Target, a bacterial SCP2 domain-containing protein: MTAQQIFQEKITERLKERADKILAINSIYEFKVTGEASGDSIWTLDLTQPGGKISQGSGGQAKCTVTISVNDLSDIVEKKLNPQMAFMSGKLKVVGDMGLALKLGNIL

Starting binder: DEEEKMLLENIEELLKDEEAIENSIKNYPIQKKEKKEEQKKAEEAKEEGDEEKLEEIEELIALFAEFLDNFDVVYEKIKEERKKQ

The predicted pose of the binder on its target:
């Protein structure tokens, strides 16, 4: 899957399914997705709005930044890779608030 | 069950990957230390009588505890694998 498909299709669907849990998080995440032939991309996941908002690019306001390859992120959304295992093994890197990273695992 | 099966498969793959093992060994004590620091903050909030702050810290501690339960399993398997060498 491409980063755009992952965010616009899979993560979007998850946000709709878990709308009540998303407002409780009330925070902004930034994803740096690596490993695509078109180059790295940045995605903002804004959970401060009802239903959440996904946009491409950095708003500079994220308290938790996640770096992960497109292949590993695809494996996570396809339920082939546990997000906590990805973090433990270094496939998923977190900069910023680790508590927010733990809450994010409950959504994906 | 499907989630548990995936977790076990992920653990087996991790144990075959030296870089993943090294990252796990590095990350495990860091996360345990972060939980201990939150526990200390909870004690301070309790002494100050700040019940709202205490509740927020205790929720975070619970998230760390749940995460570390899984991490404990992984870390013990790494130690067992290293004894075979």
């Amino acid at each position: 899957m491409t980063a755009q498909q992952i965010f616009q299709e899979k993560i979007t669907e998850r946000l709709k399914e878990r709308a009540d849990k998303i407002l409780a998080i009330n925070s902004i995440y930034e994803f740096k997705v690596t490993g695509e032939a078109s180059g790295d991309s940045i995605w903002t996941l804004d959970l401060t709005q009802p239903g959440g908002k996904i946009s491409q690019g950095s708003g500079g306001q994220a308290k938790c930044t996640v770096t992960i390859s497109v292949n590993d992120l695809s494996d996570i959304v396809e339920k082939k890779l546990n997000p906590q295992m990805a973090f433990m093994s270094g496939k998923l890197k977190v900069v910023g608030d680790m508590g927010l990273a733990l809450k994010l695992g409950n959504i994906l | 069950d499907e989630e548990e099966k995936m977790l076990l498969e992920n653990i087996e793959e991790l144990l075959k990957d030296e870089e993943a093992i090294e990252n796990s060994i590095k990350n495990y004590p860091i996360q345990k230390k972060e939980k201990k620091e939150e526990q200390k903050k909870a004690e301070e909030a309790k002494e100050e009588g700040d019940e709202e702050k205490l509740e927020e810290i205790e929720e975070l501690i619970a998230l760390f505890a749940e995460f570390l339960d899984n991490f404990d399993v992984v870390y013990e398997k790494i130690k067992e694998e290293r004894k075979k060498q």

The site comprised target helical residues Q84, M85, F87, M88, S89, M98, G99, L102, K103 and N106, and loop residues K79–N82, G90 and K91. Binder helix 1 lay against target K79–N82, M85 and S89, helix 2 against F87–G90 and M98, and helix 3 across the largely hydrophobic surface from Q84 to K103.

All structures and effects on binding were computationally predicted, and none was measured. Mutations were made in the binder, and each mutant was compared with the reference, the best design up to that point.

## Mutant 1: I11N/L14F

In helix 1, I11 had packed against target M85, and L14 against M85 and S89. Following I11N/L14F, the complex was predicted to be far less stable. N11 gained a hydrogen bond to the target N82 backbone and F14 kept the leucine's partners, but the binder shifted and its M6 left target K79–L81. A new salt bridge from binder D17 to target K91 apparently did not compensate.

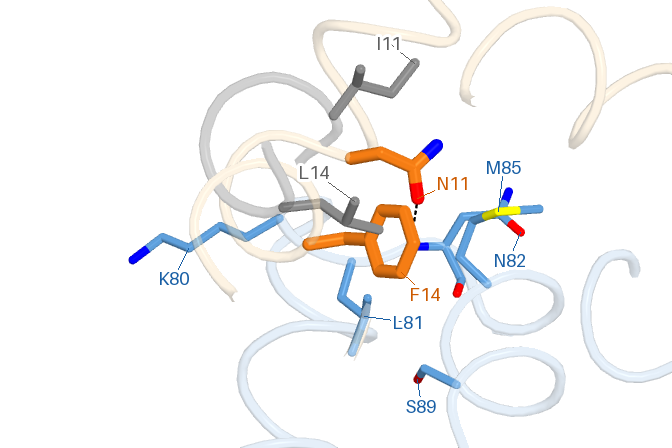
I11N/L14F near target N82, M85 and S89, with the old binder superposed on the new pose (old side chains gray, new orange, target residues blue). Here and below, any dashes link polar atoms that lie close in one sampled model; the discussion ignores those that don't recur across predictions.

## Mutant 2: A20L/L60F

A20 (helix 2) and L60 (helix 3), which had rested on target S89 and G99 respectively, were both enlarged. The predicted outcome was a steep decline in binding. No reliable binding arrangement emerged. Either larger side chain may have held the helices away from the target.

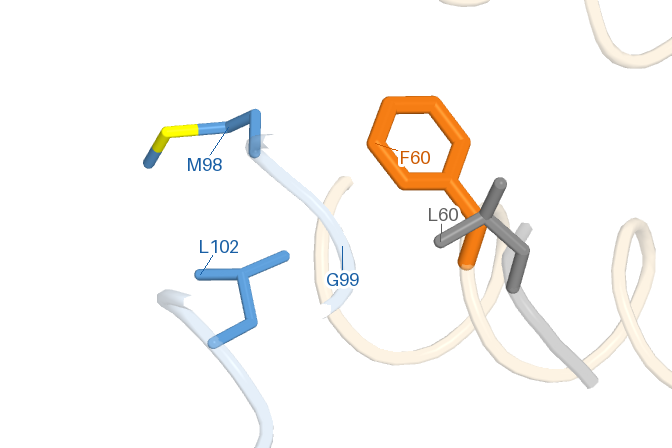
L60F near target M98, G99 and L102, with the mutant superposed on the reference pose.

## Mutant 3: I11A/V74D

I11 had contacted target M85, and V74 (helix 3) both M85 and M88. The mutant was a much worse predicted binder. It could not be placed on the target with confidence. Shortening one hydrophobic side chain and charging the other probably left the methionines poorly covered.

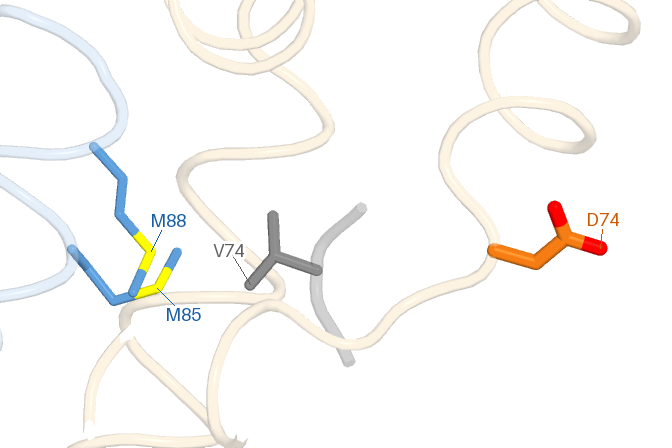
V74D near target M85 and M88, with the mutant superposed on the reference pose.

## Mutant 4: N10I/F64Y

N10 (helix 1) had hydrogen-bonded to the backbone of target K80 and N82 and touched L81 and M85; F64 (helix 3) had lain against target M98 and L102. With N10I/F64Y, the modelled complex was much less stable. I10 retained only M85, Y64 only L102, and binder M6 lost target K79–L81. Isoleucine has no hydrogen-bonding side chain, which may have released the loop, although the tyrosine could also have contributed.

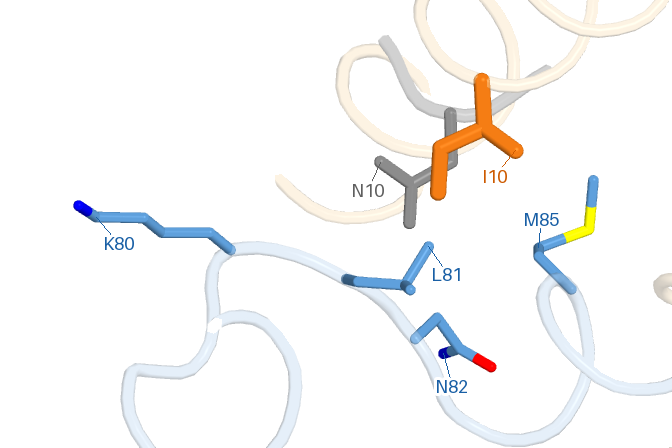
N10I near target K80, L81, N82 and M85.

## Mutant 5: E19H/F67W

E19 (helix 2) had grazed target S89, while F67 (helix 3) had been surrounded by target Q84, F87, M88, M98 and L102. The computed result was a decline in binding. H19 remained peripheral, and W67 lost both methionines, suggesting that the larger indole fitted this surface less well.

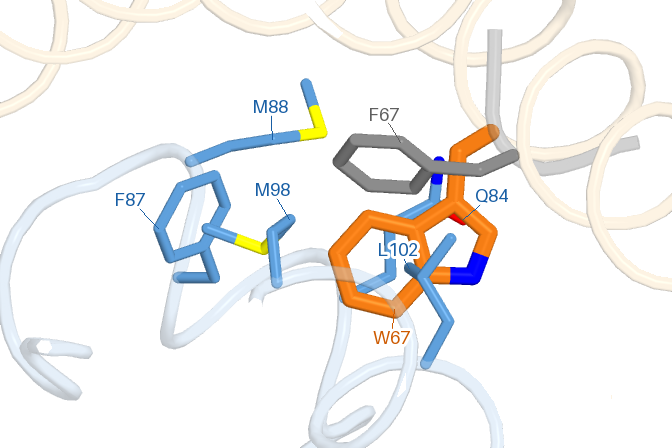
F67W near target Q84, F87, M88, M98 and L102.

## Mutant 6: E19D/F71I

The marginal E19 was shortened, and F71 (helix 3), which had packed against target M88, became isoleucine. This gave a worse predicted binder. D19 made no lasting contact, I71 still reached M88, and binder N27 lost its hydrogen bond to the target F87 backbone. A branched side chain may cover methionine less well than a flat ring.

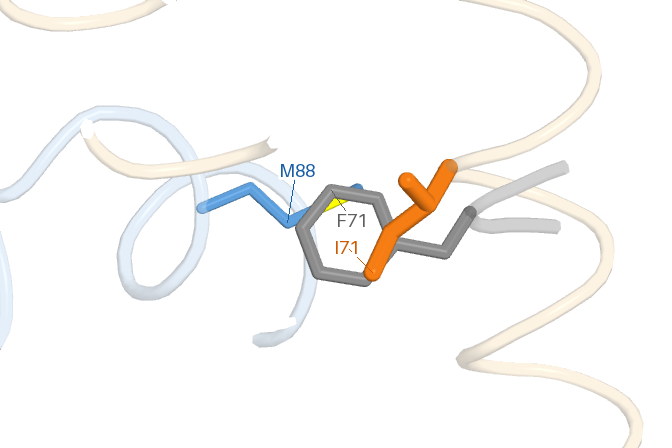
F71I beside target M88.

## Mutant 7: F67R/F71I

Both rings had contacted target M88, with F67 also reaching Q84, F87, M98 and L102. After their replacement, the complex was predicted to be less stable. The binder shifted, and I71 met target Q84 and M88. R67 left the hydrophobic patch for target N106 and a hydrogen bond to the G105 backbone, close to the similarly charged target R18. Repulsion was plausible, but the previous F71I mutant had declined without it.

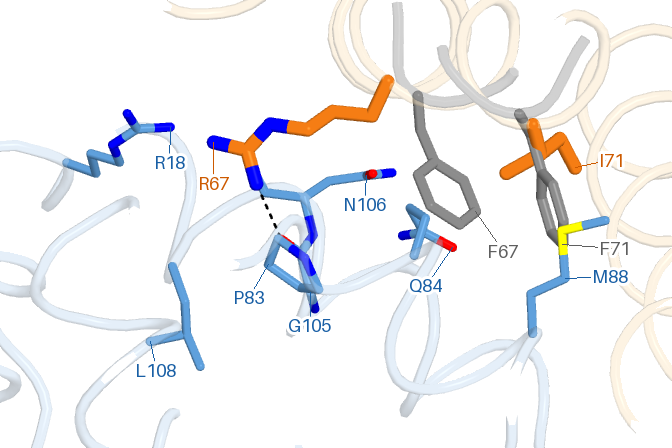
F67R/F71I near target R18, Q84, M88, G105 and N106, with the old binder superposed on the new pose.

## Mutant 8: F67I/V74W

These helix 3 mutations replaced F67, in the middle of the hydrophobic patch, and V74, which had touched target M85 and M88. Predicted binding fell sharply. I67 kept target Q84, M88 and L102, but W74 had no persistent partner, and binder N10 and I11 lost target M85. Tryptophan may have been too large for the space beside the methionines.

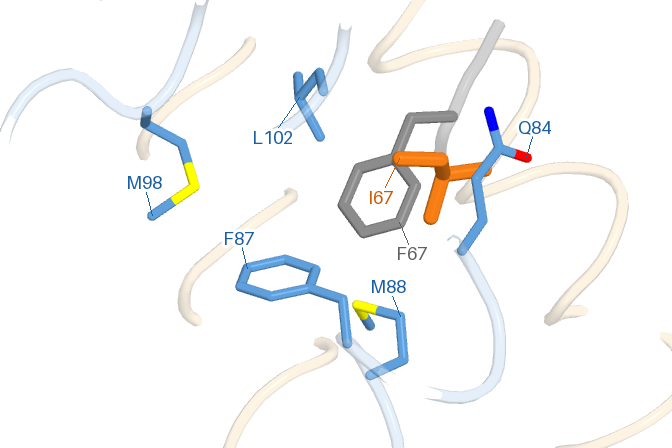
F67I near target Q84, F87, M88, M98 and L102.

## Mutant 9: E3S

E3, early in helix 1, had made no sustained contact with the target. E3S left predicted binding essentially unchanged. Serine was equally uninvolved, as expected for a position outside the interface, and the mutation was not retained.

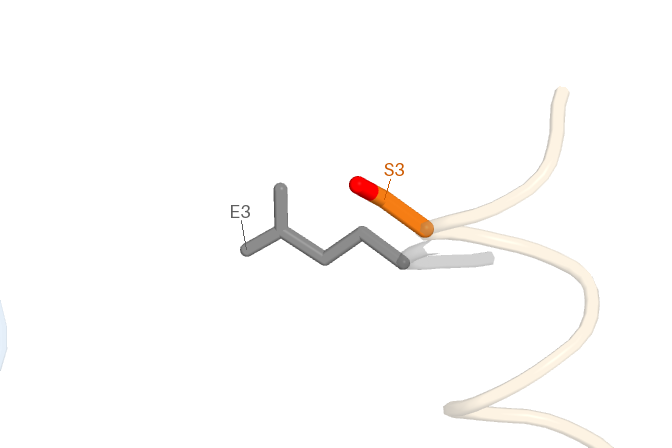
E3S, with no target residue near enough to be drawn.

## Mutant 10: L7T/I11F

In helix 1, L7 had packed against target N82 and M85, and I11 against M85. Following L7T/I11F, the computed complex was less stable. F11 kept M85, but T7 disengaged and binder N10 lost its hydrogen bond to the target K80 backbone. The shorter, more polar threonine probably gave this end of the helix less support.

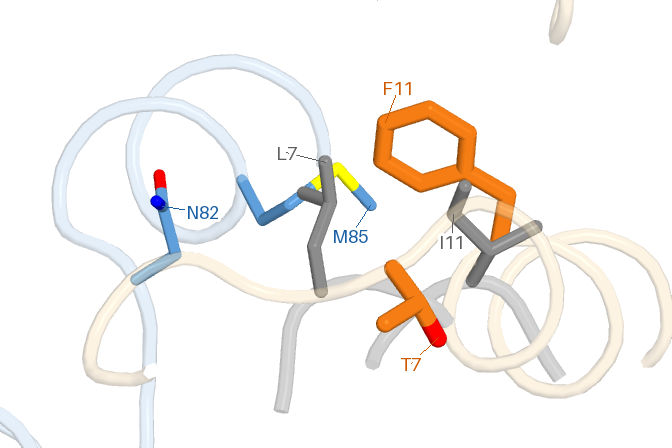
L7T/I11F near target N82 and M85.

## Mutant 11: E19F/F67S

E19, at the edge of target S89, became aromatic, while F67 gave up the ring that had contacted target Q84, F87, M88, M98 and L102. The predicted outcome was no appreciable change. Both new residues only brushed the target, and binder F64 gained target G99. The contacts did not explain this tolerance, but the ring at 67 appeared less essential than its position implied. The reference was kept.

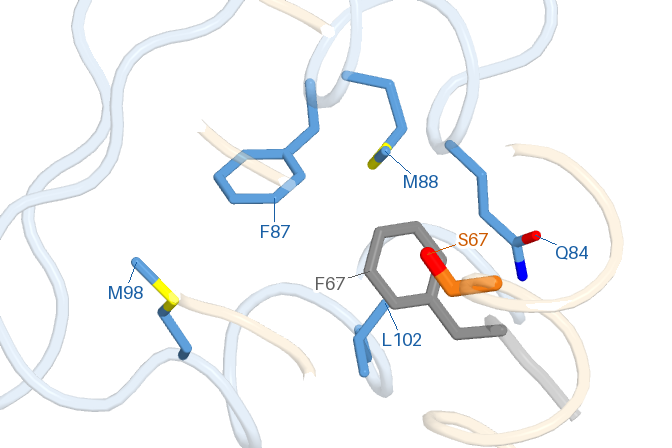
F67S near target Q84, F87, M88, M98 and L102.

## Mutant 12: N23T

N23 (helix 2) had touched target S89 and G90 and hydrogen-bonded to the S89 backbone. N23T produced a better predicted binder and became the reference. T23 simply packed against S89, without the hydrogen bond. The contacts alone did not account for the gain; a compact, partly nonpolar side chain may have been less costly to bury than an amide.

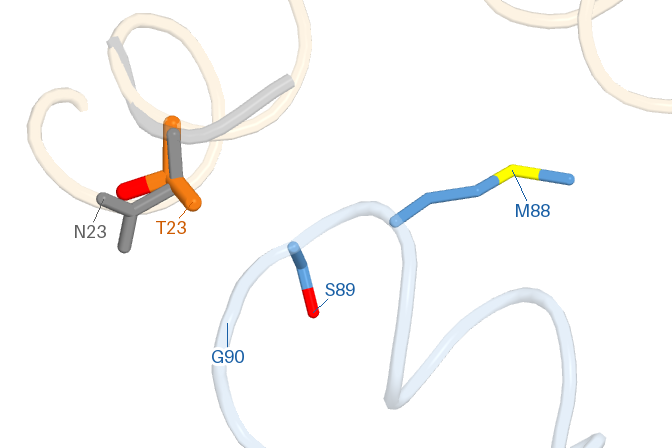
N23T near target M88, S89 and G90.

## Mutant 13: M6F/L14V

In helix 1 of the new reference, M6 had lain along target K79–N82 and L14 against M85. With M6F/L14V, the complex was predicted to be less stable. Both positions kept their partners, although binder N27 lost its hydrogen bond to the target F87 backbone. The cause was unclear, but the same partners evidently did not guarantee an equally good fit.

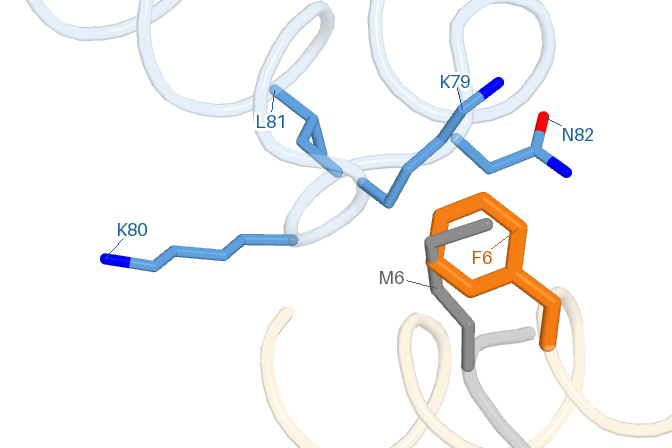
M6F beside target K79, K80, L81 and N82.

## Mutant 14: I11Y/A20G

I11 had contacted target M85, and A20 had lightly touched target S89. The result was a large decline in predicted binding. No dependable model of the complex was obtained. Tyrosine may have crowded M85, or glycine, which favors helices poorly, may have loosened helix 2.

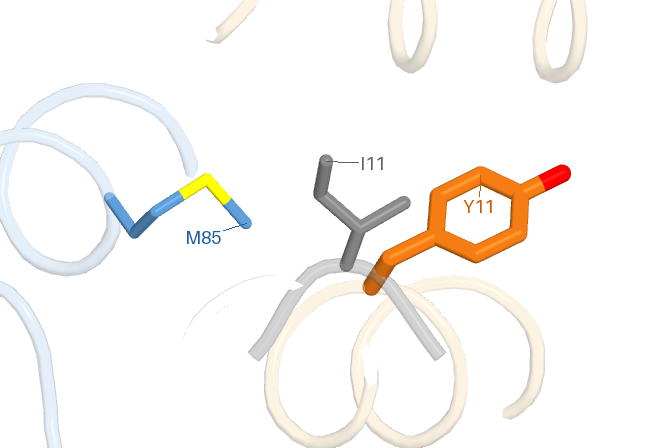
I11Y beside target M85.

## Mutant 15: E34D/F67L

E34 (helix 2) had skimmed target M98, and F67 had packed against target Q84, F87, M88 and L102. The mutant was predicted to bind about as well as the reference. D34 stayed marginal, and L67 kept all but L102. New packing by binder L14, L63 and F64 may have offset the lost backbone hydrogen bonds of binder N27. Neither mutation was carried forward.

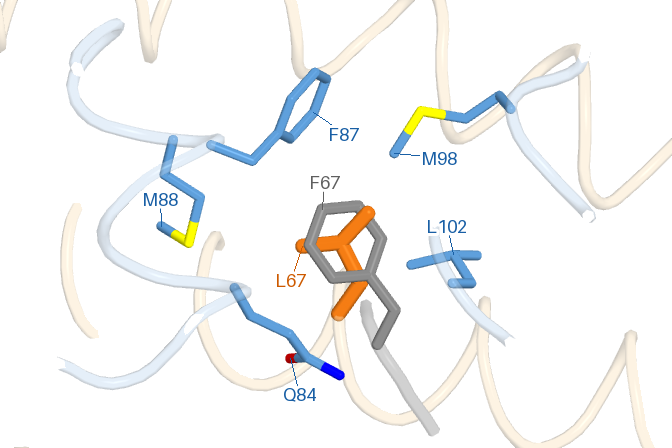
F67L near target Q84, F87, M88, M98 and L102.

## Mutant 16: N10Q/S24A

N10 had hydrogen-bonded to the backbone of target K80 and N82, and S24 (helix 2) to that of M88 through both its side chain and main chain. Following N10Q/S24A, the modelled complex was more stable, and this mutant became the reference.

Q10 preserved the loop hydrogen bonds, and A24 the main-chain bond. Binder N27 exchanged its hydrogen bonds for packing against target F87, while binder L14 gained target M88 and T23 gained G90. The longer amide may have reached the loop more comfortably, or alanine may have stabilized helix 2; their effects were not separated.

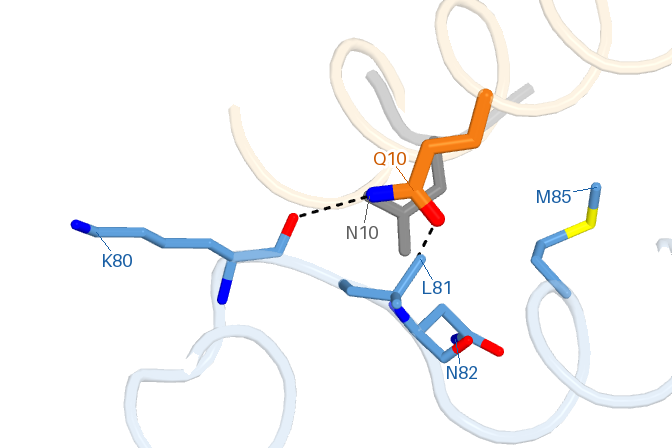
N10Q near target K80, L81, N82 and M85.

## Mutant 17: A20F/E80A

A20 had rested against target S89, whereas binder E80 (helix 3) had lain outside the interface. Computed binding declined markedly. A80 remained uninvolved. F20 reached target M88 and S89, but binder L14 lost M88 and A24 lost its main-chain hydrogen bond to that residue. The ring probably wedged helix 2 away from the target.

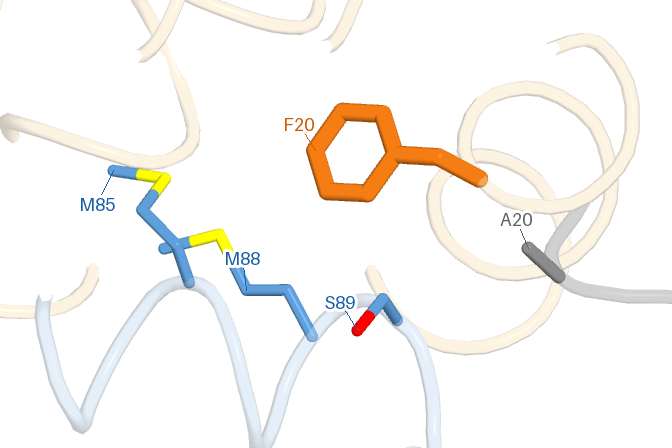
A20F near target M85, M88 and S89.

## Mutant 18: L63M/F67M

In helix 3, L63 had contacted target L102 and K103, and F67 target Q84, F87, M88, M98 and L102. The double methionine mutant was a far worse predicted binder. M63 kept its partners, M67 lost target M88 and M98, and the packing of binder L14, T23 and N27 was reduced. Since serine and leucine had been tolerated at 67, loss of the ring was an insufficient explanation; the added flexibility of neighboring methionines may have mattered.

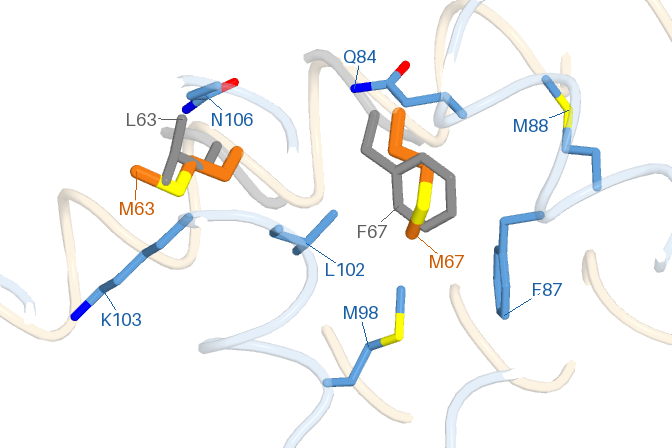
L63M/F67M near target Q84, F87, M88, M98, L102 and K103.

## Mutant 19: D1S/L7F

The N-terminal D1 had made no regular contact, and L7 had packed against target N82 and M85. After D1S/L7F, the complex was predicted to be more stable, and both mutations were kept. S1 remained free, and F7 contacted only M85, which binder I11 and V74 no longer touched. Favorable packing between an aromatic ring and methionine sulfur was a plausible cause, although D1S was not tested separately.

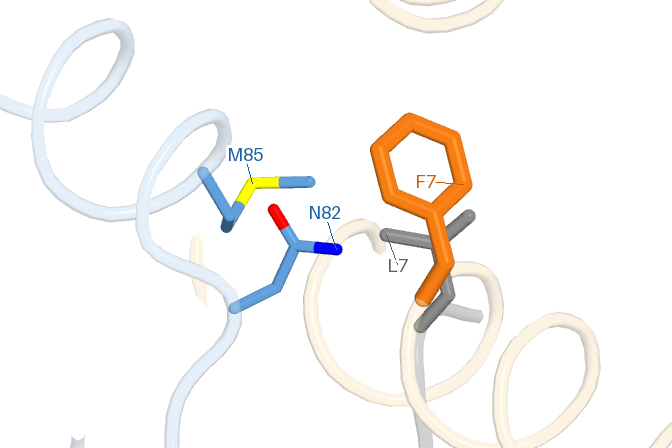
L7F near target N82 and M85.

## Final design and requirements of the site

The best design, D1S/L7F/N10Q/N23T/S24A, had a confidently modelled interface and was predicted to bind far better than the starting binder.

Final binder: SEEEKMFLEQIEELLKDEEAIETAIKNYPIQKKEKKEEQKKAEEAKEEGDEEKLEEIEELIALFAEFLDNFDVVYEKIKEERKKQ

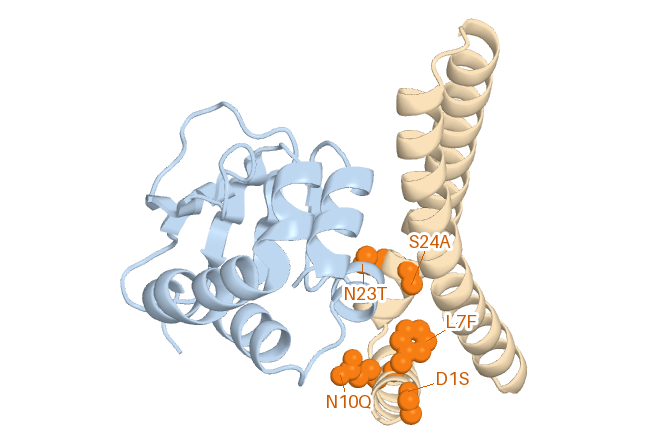
The whole final complex, with the target pale blue, the binder pale orange and side chains differing from the start as orange spheres.

The predictions favored hydrophobic coverage of target M85 and M88, flanked by hydrogen bonds. In binder helix 1, this meant an amide at 10 for the backbone of target K80 and N82, methionine at 6 along that loop, and a large hydrophobic residue at 7 against M85. Helix 2 was best served by compact residues, with A20 and T23 against target S89 and A24 making a main-chain hydrogen bond to M88. In helix 3, L60, L63 and F64 covered the target M98–K103 surface, F71 and V74 covered M88, and N70 hydrogen-bonded to Q84. Position 67 had broad contacts, yet mutants carrying leucine or serine there were predicted to bind comparably.

The predictions disfavored bulk or glycine at binder position 20, charge or bulk at 74, isoleucine at 10 or 71, and tryptophan, arginine, isoleucine or methionine at 67. Every mutant that replaced I11 or L14 also declined. These cautions all came from paired mutations, so they remained inferences about the individual positions.